Target, a transcriptional repressor from Puniceicoccales: MTQQREVIMSVIEASGRPLTREEIVKLGRQQIARLGSATVDRAIRDLVSNFQLIGVEFPGQPKRYEPPAEYAHPHFICRECEKVYDLPIKMQLPKIEPPVGFDISGGEVIYSGKCPDCR

Starting nanobody (numbered sequentially along the chain): QVQLVESGGGLVQAGGSLRLSCTASGRTSSIRSMAWFRQAPGKEREFLATVILSDDSTYYMDSVKGRFTISRDKGKNTVYLQMDSLKPEDTAVYYCTARDKRFGPYAYWGQGTQVTVSS

Predicted starting complex, target first:
């Protein structure tokens, strides 16, 4: 494992929540001052292709990254600080019948509100 | 539903070594990873190292890599932190923590064990 990949994983594991690329760069630079954005982008791509990270996407939000979970779970976004958290709740998506012509490949449950730090 | 108990802290001279232990009990089959953090007086709690229980992958904060080694004993549900070449700035309360497979954040924390490194 390269130093850069290890720092990225250590930052994510330390935070215990999904992080944006920008957060990974900021926190990683606390460990390696010259950590570049392009280097982080490449390392994230490699970690995702190797199934060490997954992307978490929200409409109108930057993509975030976390280690794969064994079970699907909802996410929570704080409306004040915009941090995202994994909620410890087993998730089931509503059953729907796709309209004609739509091919549904997945879904997501997202909650929003104030996190413990912002309440 | 998971309890973590740290041990092995104490007073040690600079340049010395110490091994911390953390034993997990309860629903330990649900744990994804275990980690060590530390908190020095007046400072924020900081990540040191983690081990992923499914494949024994380890990740370290860059500043402790090479001096600290995380390991585990599968038979005893115990994780260790071997700390070598200790410095006075390593003085802190050391915490064991665990991340659940079905719950996102680090949900389980030990009480902490004091490590004091004298000059």

All structures here are computed, and every effect on binding is a prediction drawn from them rather than a measurement.

## Design 1: positions 30 and 57

Predicted affinity increases with p.Ser30Asp/p.Ser57Lys, and this design replaces the starting nanobody as the reference. Neither serine holds a steady contact with the target. Asp30 in CDR1 makes none either, and Lys57 in CDR2 only grazes target Gln52.

The clearer changes lie elsewhere. In CDR3, Arg99 now packs on target Pro67, while Arg102 and Phe103 engage target Tyr71. The framework loses hydrogen bonds to target Gln3 and Glu6. The benefit may come from this small repositioning, and neither mutation can be credited separately.

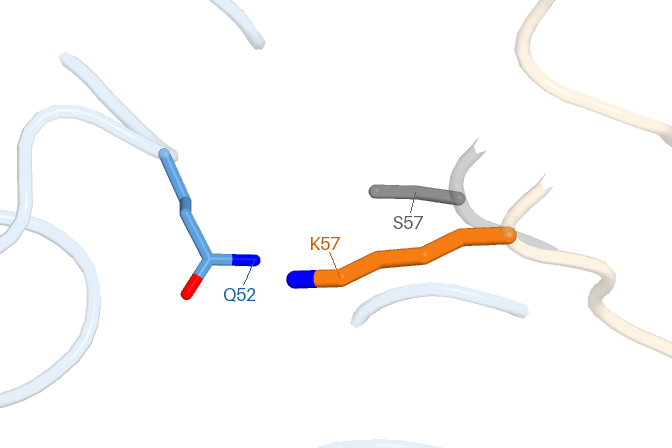
The p.Ser57Lys site beside target Gln52, with the old side chain in gray, the new one in orange and target residues in blue. Here and below, any dashes link polar atoms that lie close in one sampled model; only those that persist from model to model count as bonds in the text.

## Design 2: position 103

The CDR3 mutation p.Phe103Asn is predicted to be beneficial and is carried into the reference. Phe103 lies against target Tyr71, His73 and the Pro88 to Lys90 loop. Asn103 sits elsewhere, hydrogen bonding to the backbone of target Pro67 and packing on Ala69 and Asp86. Its neighbour Arg102 takes over the backbone hydrogen bond to target His73.

A small amide plausibly suits this spot because it can satisfy a backbone polar group beside an acidic residue, while leaving the Tyr71 surface to position 102.

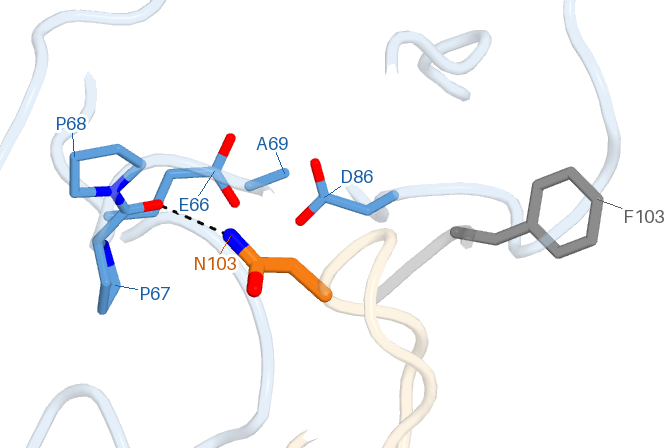
The p.Phe103Asn site near target Pro67, Ala69 and Asp86, with the old binder laid onto the new pose.

## Design 3: position 53

With p.Leu53Trp in CDR2, predicted affinity decreases sharply, and the reference stays as it is. Leu53 has no steady target contact, and the mutant cannot be placed reliably on the target. Contacts do not explain the loss, though the bulky indole might disturb the nanobody's own loop packing.

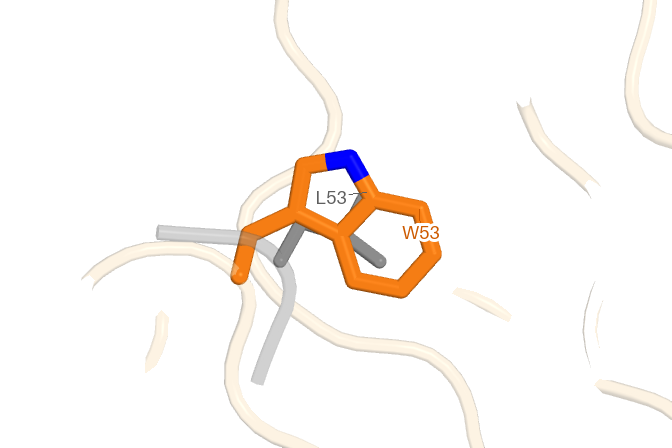
The p.Leu53Trp site, with no target residue close enough to be drawn.

## Design 4: positions 59 and 103

The modelled interface deteriorates severely with p.Tyr59Phe/p.Asn103Ile, so neither mutation is kept. In the reference, CDR2 Tyr59 packs on Met9 and Glu13 of a target helix, and Asn103 bonds to the target's Pro67 backbone. The mutant yields no trustworthy pose. Both mutations remove a polar group, and isoleucine cannot supply the side-chain hydrogen bond, but their shares of the loss are unresolved.

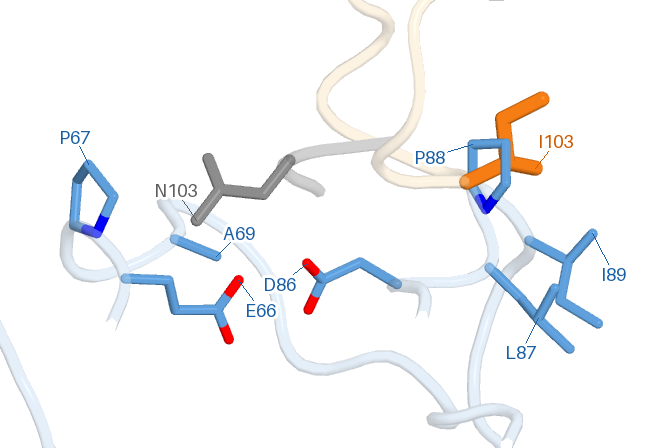
The p.Asn103Ile site near target Pro67, Ala69 and Asp86, with the variant laid onto the earlier pose.

## Design 5: positions 103 and 105

Predicted affinity is much lower for p.Asn103Phe/p.Pro105Phe, and design 2 remains the reference. Phe103 leaves the target's Pro67 backbone for Tyr71, Pro88 and Ile89. Pro105, which only brushes target Gly16, Tyr85, Asp86 and Pro88, gives way to a ring that packs on Pro88.

The added hydrophobic contact does not compensate. Undoing the favorable Asn103 probably contributes, and removing the proline may also loosen CDR3.

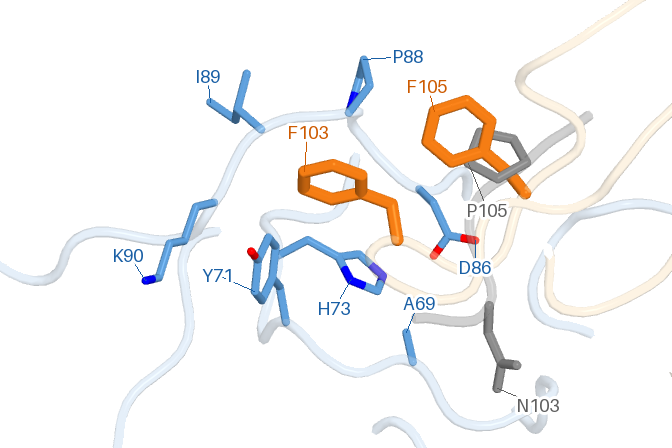
The p.Asn103Phe/p.Pro105Phe sites near target Tyr71, Pro88 and Ile89, with the old binder laid onto the new pose.

## Design 6: position 102

In CDR3, p.Arg102Tyr is predicted to be neutral, leaving the reference unchanged. Like arginine, tyrosine packs on target Tyr71, His73, Pro88 and Ile89 and keeps the backbone hydrogen bond to His73. Binder Asp30 and Lys101 gain hydrogen bonds to target Tyr71, while Asp100 loses its contact with Pro88. The positive charge at 102 appears dispensable.

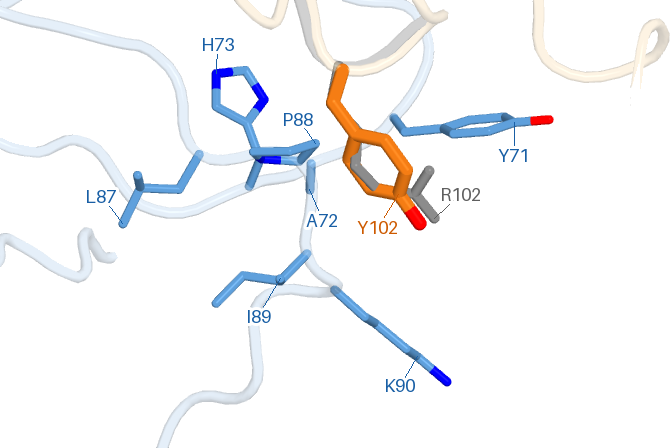
The p.Arg102Tyr site among target Tyr71, His73, Pro88 and Ile89.

## Design 7: position 102

Predicted affinity is essentially unchanged by p.Arg102Gly, which is not adopted. Glycine gives up all of the arginine's packing, and its backbone bonds to target Tyr71 instead of His73. That so much contact can go at no evident cost suggests that the main chain matters more than the side chain in this setting.

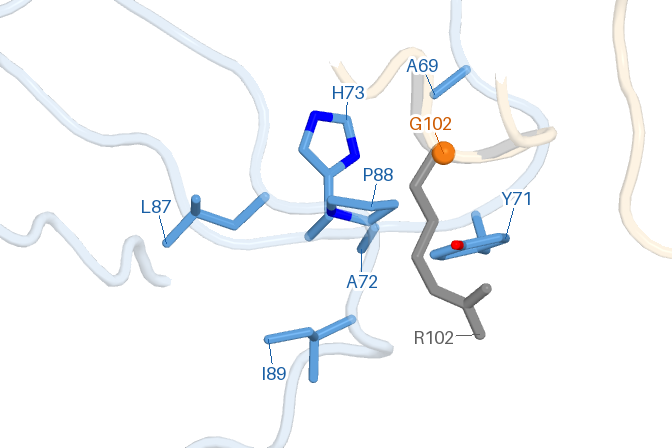
The p.Arg102Gly site beside target Tyr71, His73 and Pro88.

## Design 8: position 100

The CDR3 mutation p.Asp100Ile is predicted to be strongly deleterious and is discarded. Asp100 packs on target Pro88, whereas the mutant has no dependable binding pose. That contact is an unlikely explanation, since design 6 loses it without penalty. Aspartate may instead support a loop shape that a branched hydrophobic residue cannot.

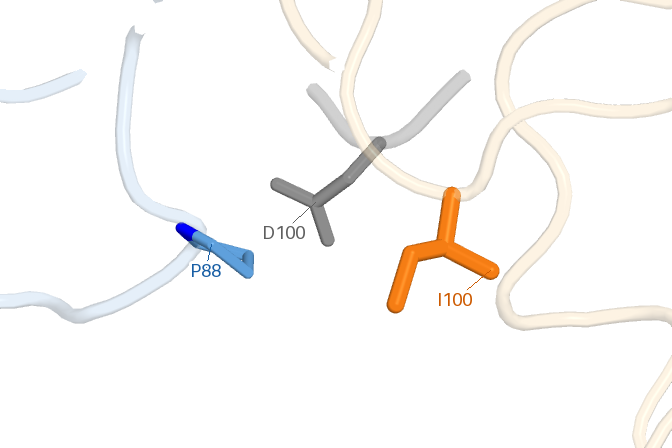
The p.Asp100Ile site next to target Pro88.

## Design 9: position 32

Predicted affinity decreases steeply with p.Arg32Gln in CDR1, so arginine stays. Arg32 forms a salt bridge with Glu13 on the target helix, and without it no convincing complex emerges. Glutamine can hydrogen bond but is shorter and uncharged, which points to the charge pair as an anchor.

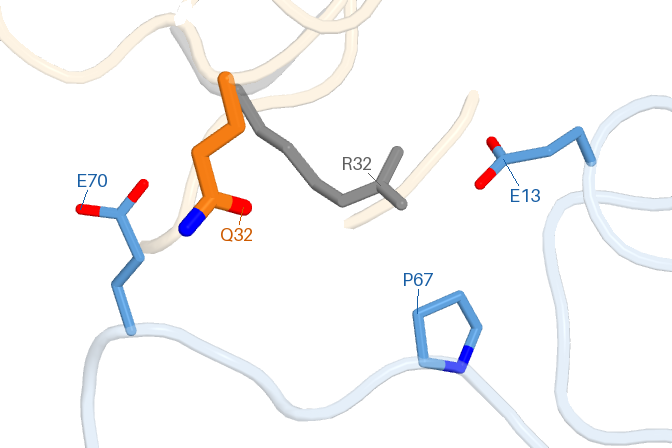
The p.Arg32Gln site near target Glu13, Pro67 and Glu70, with the variant laid onto the earlier pose.

## Design 10: positions 57 and 103

For p.Lys57Arg/p.Asn103Phe, the modelled interface deteriorates markedly, and the reference holds. Arg57 skims target Gln52 just as lysine does. Phe103 now packs on target Gly16, Arg17, Glu66, Pro67 and Asp86, but lacks the asparagine's hydrogen bond. Binder Arg102 loses its hold on target His73, and framework Tyr60 loses its backbone bond to Ser10.

Given design 2, Phe103 is the likelier cause, perhaps because its ring crowds a largely polar site. An effect of Arg57 is not excluded.

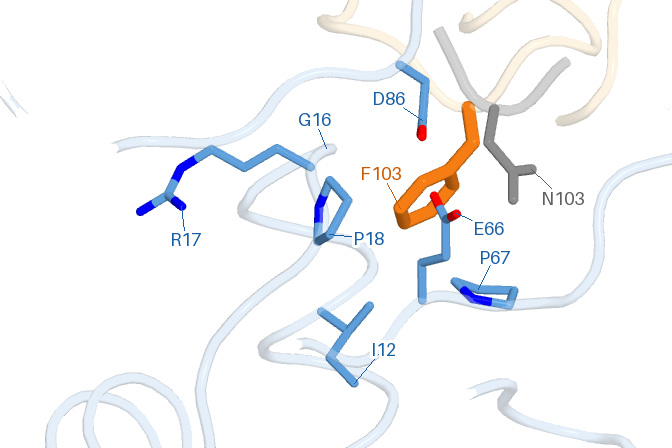
The p.Asn103Phe site among target Gly16, Arg17, Glu66, Pro67 and Asp86.

## Design 11: positions 102 and 107

The modelled interface improves with the CDR3 pair p.Arg102Tyr/p.Ala107Leu, which becomes the reference. Tyr102 keeps the arginine's contacts and extends to target Lys90. Leu107 lightly touches target Pro88, where alanine has no steady contact. Binder Asp30 both packs on and hydrogen bonds to target Tyr71.

Tyr102 alone is neutral in design 6, so the gain seems to need Leu107, by itself or together with the tyrosine. Its contact is so light that it may act mainly by steadying CDR3.

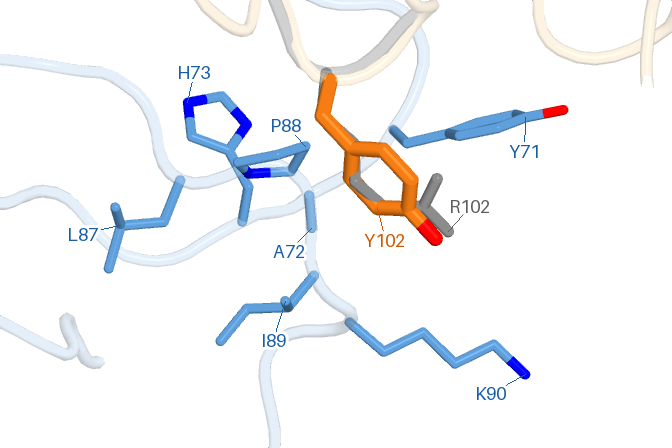
The p.Arg102Tyr site against target Tyr71, His73, Pro88, Ile89 and Lys90.

## Design 12: position 105

Predicted affinity is far lower with p.Pro105Arg, and design 11 stays the reference. Pro105 in CDR3 packs on Tyr85 in a target strand, but the arginine variant finds no reliable pose, despite the acidic target Asp86 nearby. As in design 5, the loop may depend on proline's compact shape and restricted backbone.

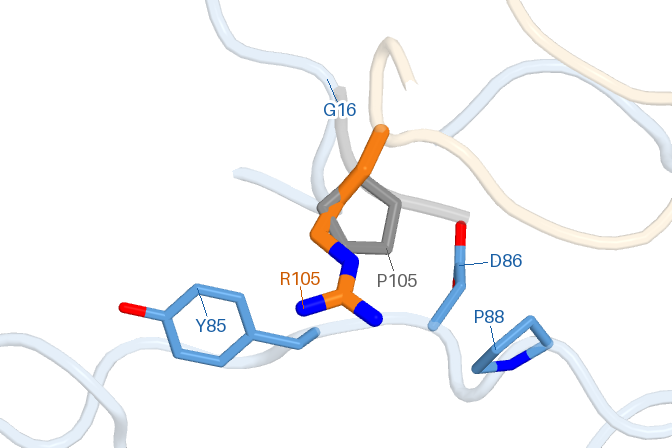
The p.Pro105Arg site near target Gly16, Tyr85, Asp86 and Pro88.

## Design 13: positions 101 and 102

Together, p.Lys101Ser/p.Tyr102Arg are predicted to be highly deleterious, and both are dropped. Lys101 packs on target Glu70 and Tyr71 and pairs with their backbone, whereas Ser101 bonds to His73. Arg102 leaves the tyrosine's site to pack on target Pro67 and Ala69 and form a salt bridge with Glu13. Binder Arg32 switches from target Glu13 to Glu70, and Asp30 loses Tyr71.

Arginine is acceptable at 102 in earlier references, so losing Lys101 may trigger this rearrangement, although that mutation is not tested alone.

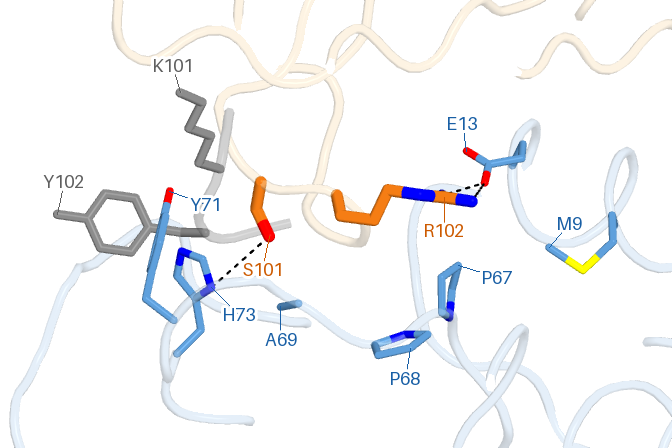
The p.Lys101Ser/p.Tyr102Arg sites near target Glu13, Pro67, Ala69, Tyr71 and His73, with the old binder laid onto the new pose.

## Design 14: position 104

With p.Gly104Trp in CDR3, predicted affinity decreases greatly, and glycine is retained. Gly104 makes only glancing contact with target Gly16 and Asp86, and the mutant's placement is uncertain. There may be no room for an indole, or the turn may need backbone angles that favor glycine.

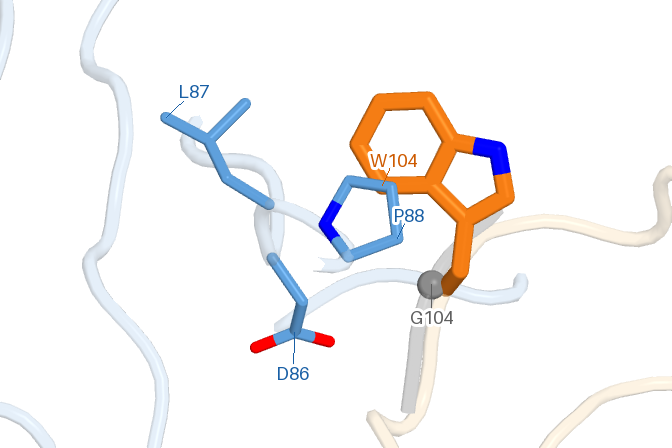
The p.Gly104Trp site beside target Asp86, Leu87 and Pro88.

## Design 15: positions 30 and 103

The pair p.Asp30Gly/p.Asn103Ile is predicted to be strongly deleterious and is not carried forward. Gly30 loses the aspartate's hydrogen bond and packing with target Tyr71. Ile103 still packs on target Ala69 and Asp86 and adds Glu66, Pro67 and His73, but makes no hydrogen bond to the Pro67 backbone. Either loss could matter, and the result again suggests that extra packing is a poor substitute for polar contacts here.

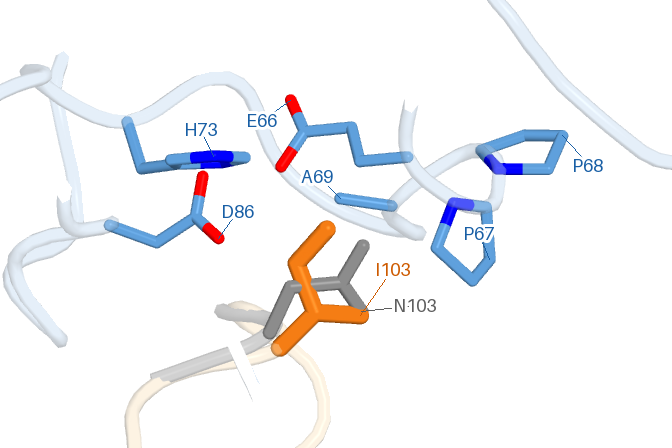
The p.Asn103Ile site among target Glu66, Pro67, Ala69, His73 and Asp86.

## Design 16: positions 59 and 102

Predicted affinity is considerably lower for p.Tyr59Thr/p.Tyr102Phe, so the reference stands. The shorter Thr59 keeps target Ser10 but no longer reaches Met9, and neighbouring Tyr60 loses its backbone bond to Ser10. Phe102 retains only target Tyr71 and Lys90, losing the His73 hydrogen bond. Since position 102 tolerates even glycine in design 7, weaker helix packing at 59 is a plausible cause, but the two effects are not separated.

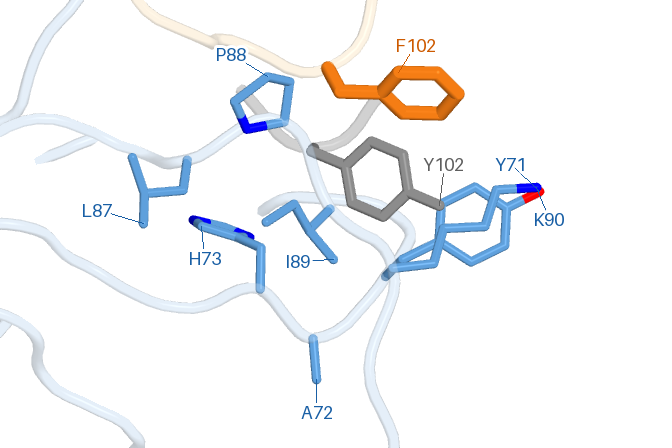
The p.Tyr102Phe site near target Tyr71, His73, Pro88 and Lys90.

## Overall result

Design 11 is the best design, carrying p.Ser30Asp/p.Ser57Lys/p.Arg102Tyr/p.Phe103Asn/p.Ala107Leu. Its predicted affinity is much higher than the starting nanobody's, and its interface is modelled with confidence.

Final sequence: QVQLVESGGGLVQAGGSLRLSCTASGRTSDIRSMAWFRQAPGKEREFLATVILSDDKTYYMDSVKGRFTISRDKGKNTVYLQMDSLKPEDTAVYYCTARDKYNGPYLYWGQGTQVTVSS

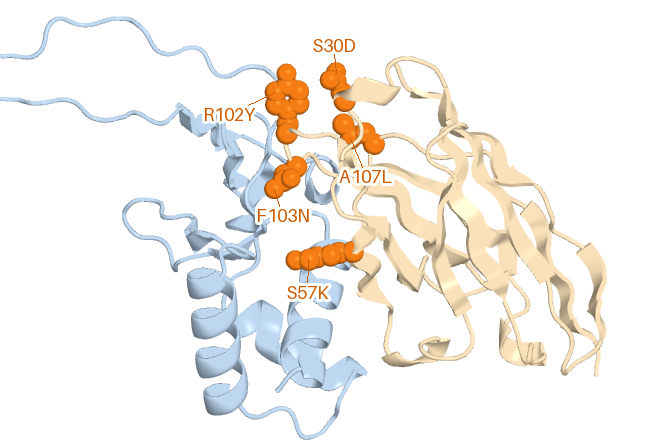
The final complex, with the target in pale blue, the binder in pale orange and the side chains that differ from the start as orange spheres.

## What this target wants

On the target helix, the predictions favor a positive charge opposite Glu13, supplied by binder Arg32 and joined by Arg99. They also favor keeping Tyr59 against target Met9 and Ser10, although it is only mutated alongside other positions. Binder Phe47, Thr50, Tyr60 and Tyr106 add helix contacts, and Lys65 pairs with target Glu6, but none of these is varied.

Along the target loop from Pro67 to His73, hydrogen bonds appear to count for more than bulk. The favored arrangement has a small amide, Asn103, at the Pro67 backbone, Lys101 along Glu70 and Tyr71, and Asp30 beside Tyr71. Position 102 is more permissive, with tyrosine favored in combination with Leu107.

The predictions also favor preserving Asp100, Gly104 and Pro105, probably for the shape of CDR3. Avoid hydrophobic residues at 103, isoleucine at 100, large side chains at 104 or 105, tryptophan at 53, and removing the charge at 32.